Interviewer: One aromatic residue stands out at this site, a phenylalanine on a helix among leucines and charged side chains. The target is an XRE family transcriptional regulator from Burkholderiaceae, possibly just one domain, and the binder is a nanobody, numbered sequentially along its chain.

The target sequence: MPIHYKHPPAKNLADLKAELGLTGKQMADLCWLAGDQHWRKYTNPRDPRPMSAQMLFTMMAQLELDKETLERIFERMRRAGAEFSPVPDGEQQP

The starting nanobody: QVQLQESGGGLVQPGGSLRLSCAASGTTSSDGPVGWYRQAPGKERELVASILTVYFITYAESVEGRFTISRDNVKNTLYLQMNSLKPEDTAMYYCRDYRSGSWGQGTQVTVSS

Here is the predicted structure of the unmutated complex.
Amino acid sequence: MPIHYKHPPAKNLADLKAELGLTGKQMADLCWLAGDQHWRKYTNPRDPRPMSAQMLFTMMAQLELDKETLERIFERMRRAGAEFSPVPDGEQQP
Amino acid sequence: QVQLQESGGGLVQPGGSLRLSCAASGTTSSDGPVGWYRQAPGKERELVASILTVYFITYAESVEGRFTISRDNVKNTLYLQMNSLKPEDTAMYYCRDYRSGSWGQGTQVTVSS
């Protein structure tokens, strides 16, 4: 049975950012957005971009899952043929 | 119900170091998202550092390179190592457990010459 999805309202996403205390860039990094994509497009009060289920899942899975489970998922991605390496933010920032 | 207790604050000269501790009790989410915040008099509470996942650790720009957040999941304790302290780091420091929304009661850090 397919999953029904309706994206969160922009206000809820803005509240999440405030709760986490992150900048827009840090929110984008948490969601694995490409370098020039901006979190603020999803929280625009007049015309917000709808957040995909994949983007929301990427964010929530990282916040909810423990290290062992995340590492198993990453390993399965590599076995499927992906080149994948998470980069710890605190260890690579200038 | 998560209860958080900060300790390790005090008075220190500029350039000095302090290590803050936050002991958590009553929790099973020892690897869940946690963070340190601070609030100076007359200012809003601001994020200092967080561990959101084992692969996503953040710092406020003003403390990057000087402060290090870490945790001991066996002791259920969150730490903040603060080096090269400056007068502008003077604030009440709070730890937070994101899943419960709980805050500690705070520990005062005063950096004064």

What kind of evidence do we have?

Designer: Every structure and binding outcome here comes from computation, with nothing measured. Each round changes the binder and compares it with the template, the best design so far.

Interviewer: We begin with V54Q in CDR2, where the valine rests against the target's K67. Should it be avoided?

Designer: Not necessarily; it's predicted to be neutral. Glutamine keeps that contact, while the binder's Y98 loses a hydrogen bond to the backbone of target L20. The template stays.

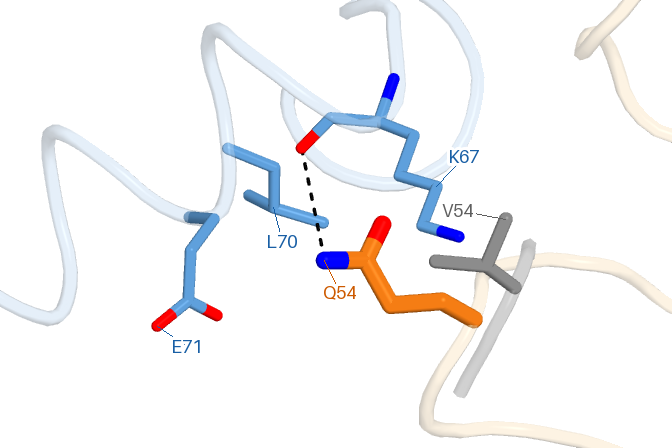
V54Q near target K67, L70 and E71, with the old side chain gray, the new one orange and target residues blue. Here and below, any dashes link polar atoms that lie close in one sampled model; only those that persist from model to model count as bonds in the text.

Interviewer: Now V54Q comes with T53N, replacing a threonine that lies against target Q62. Does the pair hurt binding?

Designer: No, it's predicted to help, and both enter the template. N53 hydrogen-bonds to the target's Q62 backbone and touches L70, while Q54 bonds to the K67 backbone. Nearby packing shifts, and framework Y37 loses its bond to target E19. Since V54Q alone is neutral, asparagine's amide probably matters, perhaps with the glutamine's help.

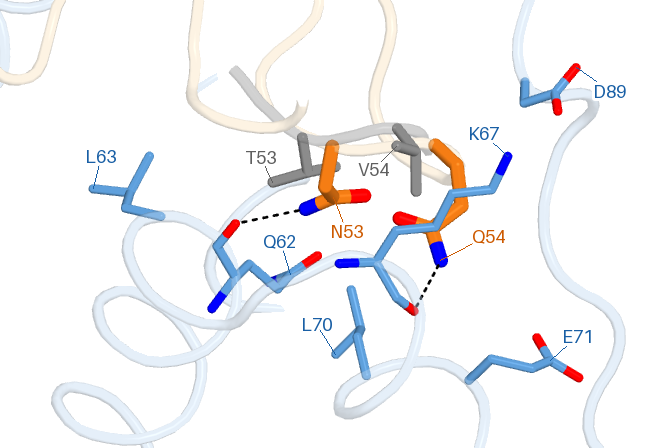
T53N and V54Q beside target Q62, K67 and L70.

Interviewer: Next are D31G and S50T. In CDR1, D31 touches the target's like-charged D66 and bonds to the K67 backbone; S50, in CDR2, just grazes target L22. Would these hurt how the binder sticks?

Designer: Yes, they're predicted to hurt badly, leaving no reliable binding arrangement. Glycine may loosen CDR1, or threonine may crowd its neighbors, but I can't separate the two.

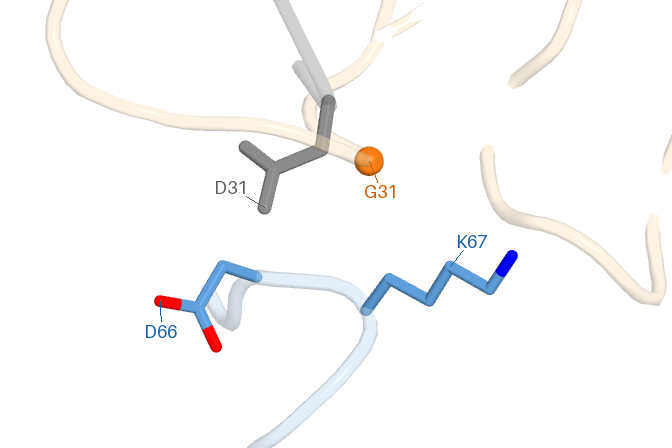
D31G with target D66 and K67.

Interviewer: Take F56I with Y98W. F56 in CDR2 lies on target D29 and L30, and Y98 in CDR3 rests on target L20 and bonds to its backbone. Is binding diminished?

Designer: Yes, greatly, in the prediction, and the binder's placement becomes uncertain. Isoleucine lacks the flat ring, and tryptophan is bulkier than tyrosine, so either could spoil the fit.

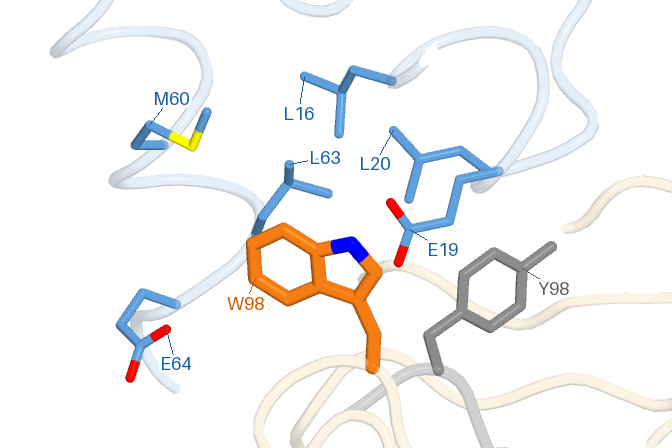
Y98W among target residues including E19, L20 and L63.

Interviewer: S30K changes a CDR1 serine with no lasting target contact, and Q54V removes the glutamine bonded to target K67. Does this variant show enhanced affinity over the template?

Designer: No, predicted affinity is comparable, so neither is kept. K30 only brushes target D66. V54 still touches K67 without the hydrogen bond, and N53 gains a bond to target Q62. The glutamine seems dispensable here.

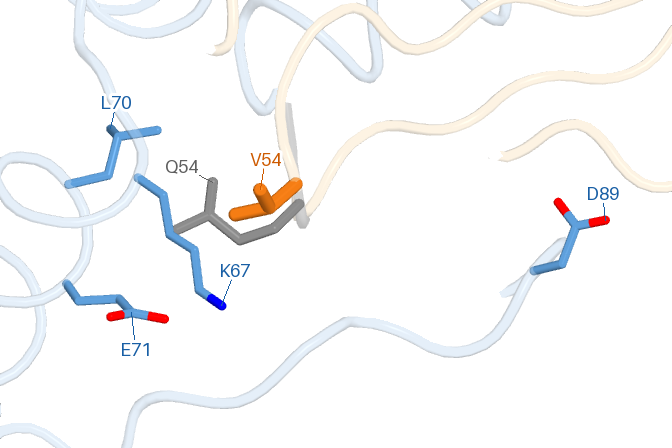
Q54V next to target K67, L70 and E71.

Interviewer: In CDR3 we have R96K and G101K. R96 bonds to the backbone of target E19, and G101 makes no regular contact. Should they be avoided?

Designer: No, they boost predicted binding, and both are carried forward. K96 preserves the backbone bond, K101 forms a salt bridge with E19, and the binder's D31 no longer has its like-charge encounter with target D66. Better charge matching is plausible, though neither lysine is tested alone.

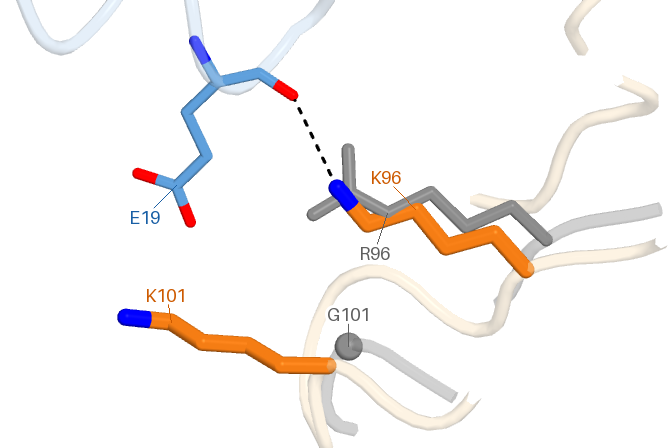
R96K and G101K with target E19.

Interviewer: F56Y adds a hydroxyl to the ring lying on target D29 and L30. Does it hurt binding?

Designer: Yes, it's predicted to hurt severely, with no dependable pose. This substitution comes alone, so the cause is clear. My inference is that the ring sits too snugly for an extra oxygen, or that the hydroxyl is shielded from water without a suitable partner.

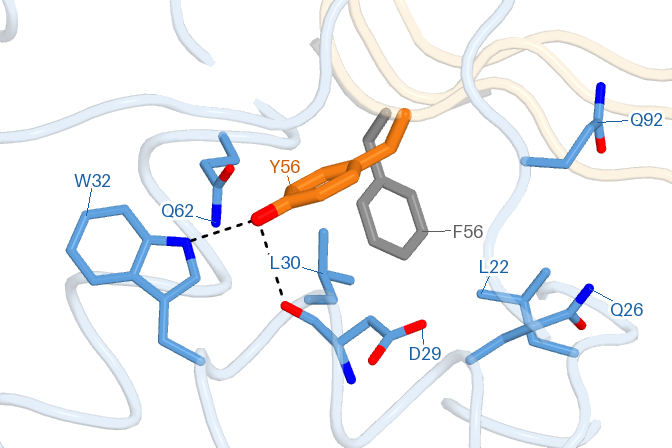
F56Y near target Q26, D29 and L30.

Interviewer: What about S50D with Y59N, both in CDR2? S50 skims target L22, and Y59 uses its backbone to bond to target Q26. Would they hurt how the binder sticks?

Designer: Yes, the expected loss is large, and the complex can't be modelled with confidence. A charge beside leucine could be costly, or the tyrosine ring may support the binder's own structure.

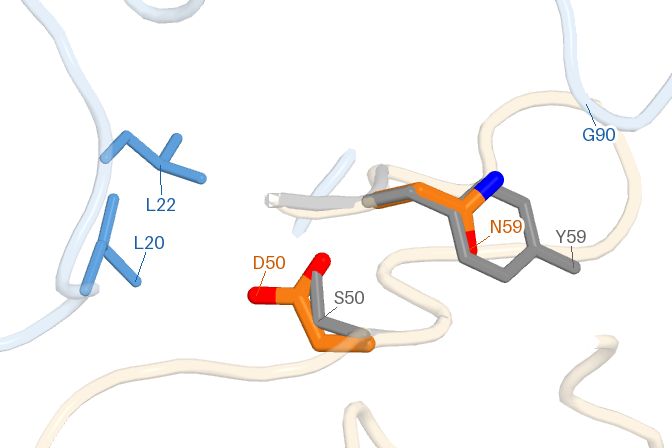
S50D and Y59N laid onto the earlier design's pose, near target L20 and L22.

Interviewer: T28V alters a CDR1 threonine that makes no steady contact with the target. Is binding diminished?

Designer: No, it's predicted to be undiminished, though no better. Valine stays clear of the target too, which likely explains it, even as binder D31 again comes close to target D66. We keep the threonine.

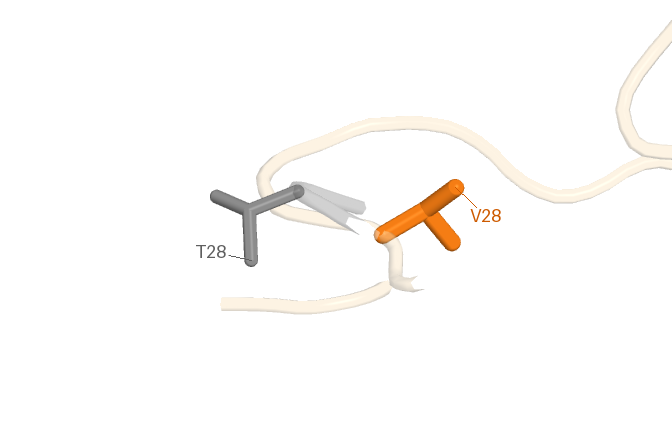
T28V, with no target residue close enough to be drawn.

Interviewer: T58P replaces a CDR2 threonine nestled against target L22 and Q26. Does it show enhanced affinity over the template?

Designer: Yes, predicted affinity is enhanced, and the proline joins the template. It keeps both contacts, and the binder's F56 now reaches Q26 as well. Its rigid, nonpolar ring may suit the leucine and steady this stretch. The gain comes despite losing the salt bridges from binder R99 to target E64 and from binder K101 to target E19.

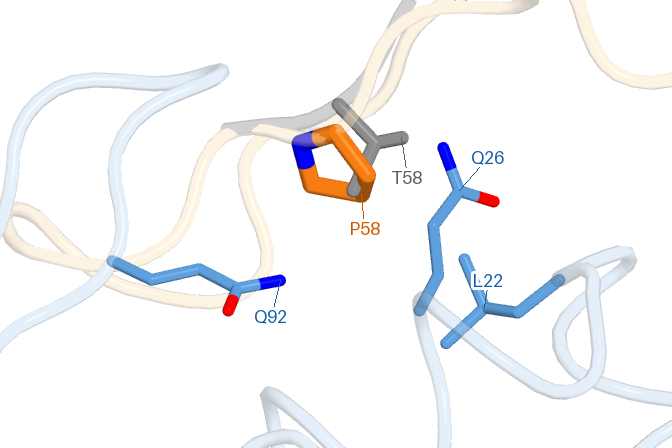
T58P against target L22 and Q26.

Interviewer: Then come P33F and Y55V. P33 in CDR1 sits on target L63, and Y55 in CDR2 covers target L70, F74 and P86. Should these be avoided?

Designer: Yes, as a pair: predicted binding drops steeply, and no convincing pose emerges. Valine is probably too short to span that hydrophobic patch, and phenylalanine may be too large for the proline's place.

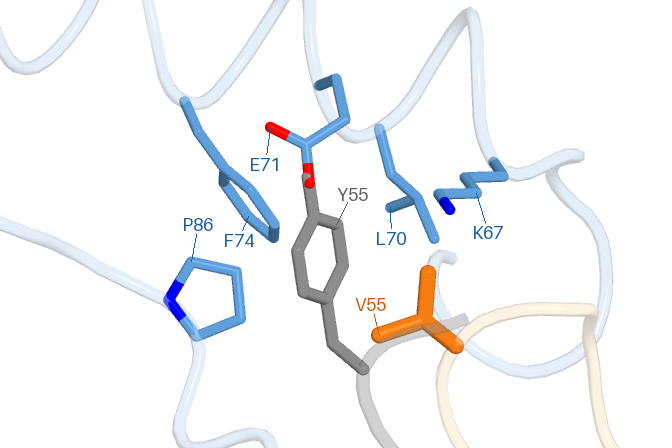
Y55V facing target L70, F74 and P86.

Interviewer: Consider N53Y with R99I. N53 bonds to the target's Q62 backbone and touches L70; R99 in CDR3 bonds to the backbone of target L63 and E64. Does this hurt binding?

Designer: Yes, heavily, according to the prediction, which can't settle on a bound position. Isoleucine's side chain can't donate hydrogen bonds, and tyrosine may not fit where asparagine does. Either could be responsible.

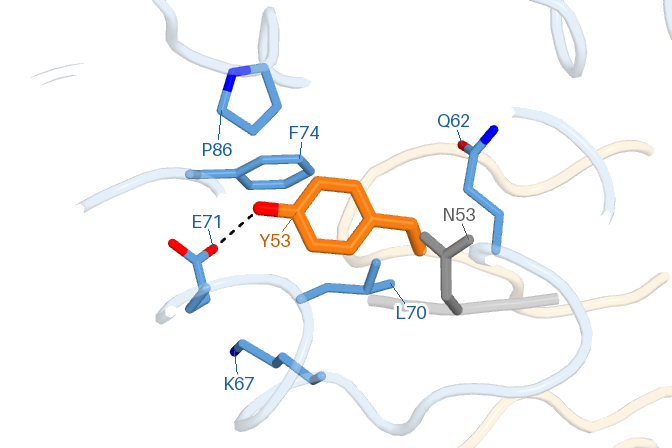
N53Y among target Q62, K67, L70 and F74.

Interviewer: D31G returns, now with F56L. D31 contacts target D66 and K67, and F56 contacts target Q26, D29 and L30. Would this hurt how the binder sticks?

Designer: Yes, it's predicted to hurt a great deal. There is a pose to inspect this time: G31 loses steady contact, and L56 holds only L30. Binder R99 regains its salt bridge with target E64, but that apparently can't offset the thinner packing at the two positions.

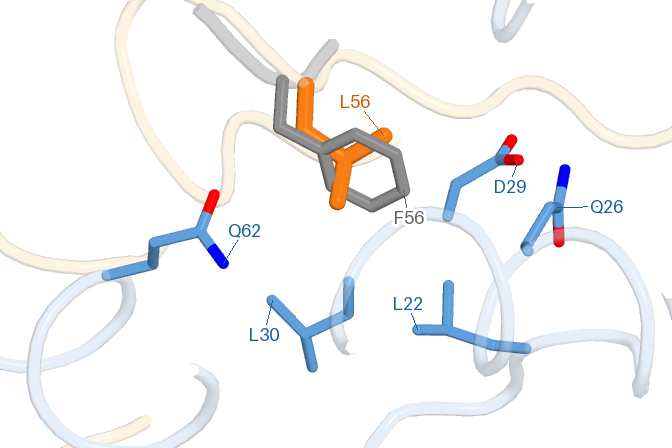
F56L near target Q26, D29 and L30.

Interviewer: N53R and Y59L change the asparagine bonded to target Q62 and the tyrosine whose backbone bonds to target Q26. Is binding diminished?

Designer: Yes, it's predicted to fall sharply, with no trustworthy placement. Arginine may be too long for the asparagine's niche. Leucine could in principle keep a backbone bond, so any harm at binder position 59 would probably come from losing the ring.

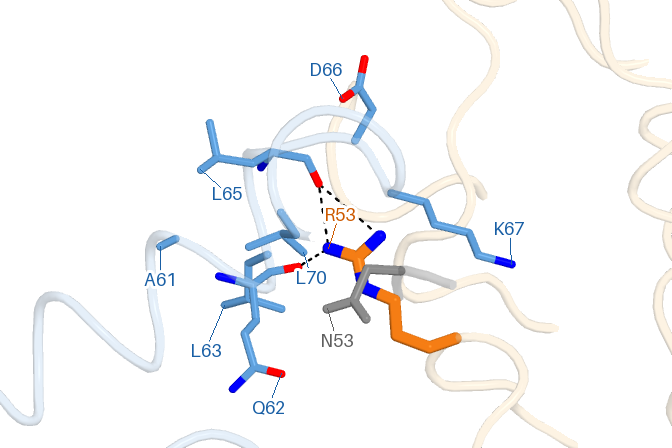
N53R near target Q62, L63, K67 and L70.

Interviewer: D31N neutralizes the aspartate beside target D66 and K67, while Y55G removes the ring from target L70, F74 and P86. Does this variant show enhanced affinity?

Designer: No, predicted affinity is much diminished, and the pose is unresolved. Stripping the ring from a hydrophobic patch seems the likelier cause, but the accompanying D31N prevents a firm conclusion.

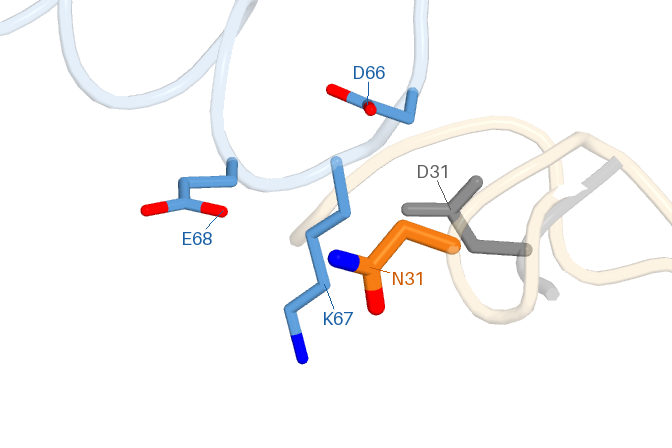
D31N beside target D66, K67 and E68.

Interviewer: P33L changes the proline on target L63, and Y98F takes the hydroxyl from the tyrosine that touches and bonds to target L20. Should they be avoided?

Designer: Yes, predicted binding drops. Both new residues keep their leucine contacts, but F98 lacks the hydrogen bond. Binder Y37 also loses its bond to the L20 backbone, and binder D31 leaves target D66. The missing bonds may explain the decline, though replacing the proline could also reshape CDR1.

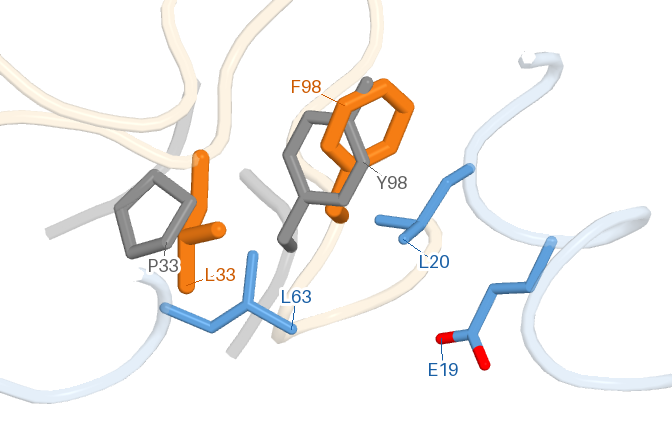
P33L and Y98F with target E19, L20 and L63.

Interviewer: N53S and Q54V replace the amides bonded to the backbone of target Q62 and K67. Do they hurt binding?

Designer: Yes, they're predicted to hurt. S53 and V54 still touch those residues, but both bonds disappear, and neither S53 nor binder Y55 reaches target L70. Valine at 54 is tolerated in an earlier round with N53 present, so I suspect the shorter serine.

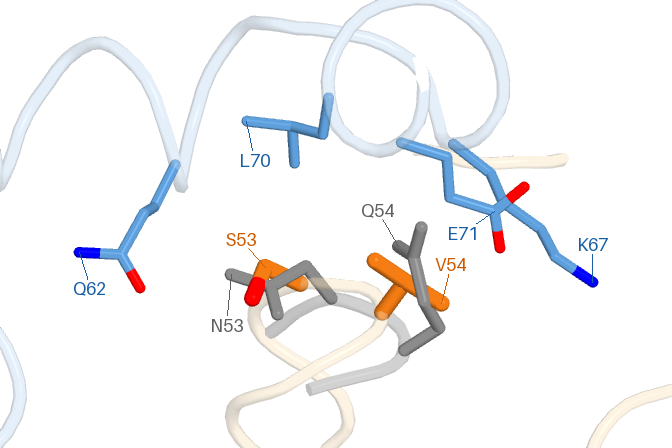
N53S and Q54V near target Q62, K67 and L70.

Interviewer: Which design comes out best overall?

Designer: The template carrying T53N, V54Q, T58P, R96K and G101K. It has a confidently modelled interface and is predicted to bind far better than the start.

Its sequence is: QVQLQESGGGLVQPGGSLRLSCAASGTTSSDGPVGWYRQAPGKERELVASILNQYFIPYAESVEGRFTISRDNVKNTLYLQMNSLKPEDTAMYYCKDYRSKSWGQGTQVTVSS

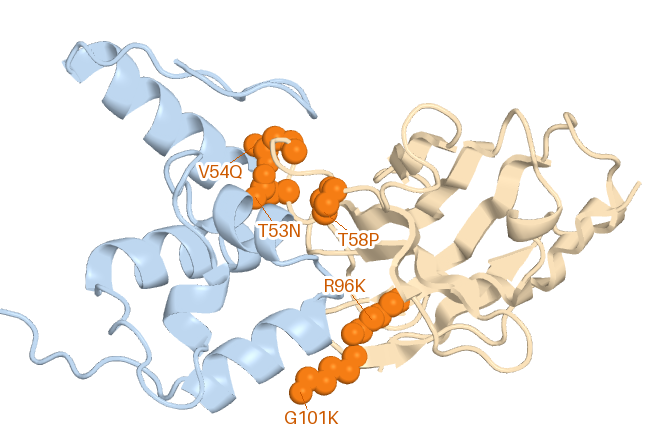
The whole final complex, with the target pale blue, the binder pale orange and side chains that differ from the start as orange spheres.

Interviewer: So what does this target want from a binder?

Designer: The predictions favor close packing by CDR2, supported by hydrogen bonds to the target's backbone. That means phenylalanine at binder position 56 against target Q26, D29 and L30, and proline at 58 on L22 and Q26. They also favor asparagine at 53, bonding to Q62, and tyrosine at 55 over L70, F74 and P86. Position 54 accepts glutamine or valine.

In CDR3, the favored design has K96 bonding to the target's backbone at E19, Y98 at L20, and R99 at L63 and E64. Salt bridges look less essential: K101 arrives in an improvement, yet its bridge is absent from the best design.

The clearest thing to avoid is a hydroxyl on the binder's F56. The predictions also disfavor variants that replace that ring with an aliphatic side chain, shrink Y55, resize N53, or alter binder D31, S50, P33, Y59, Y98 or R99. Those all come from paired substitutions, so each position's share of the loss remains uncertain.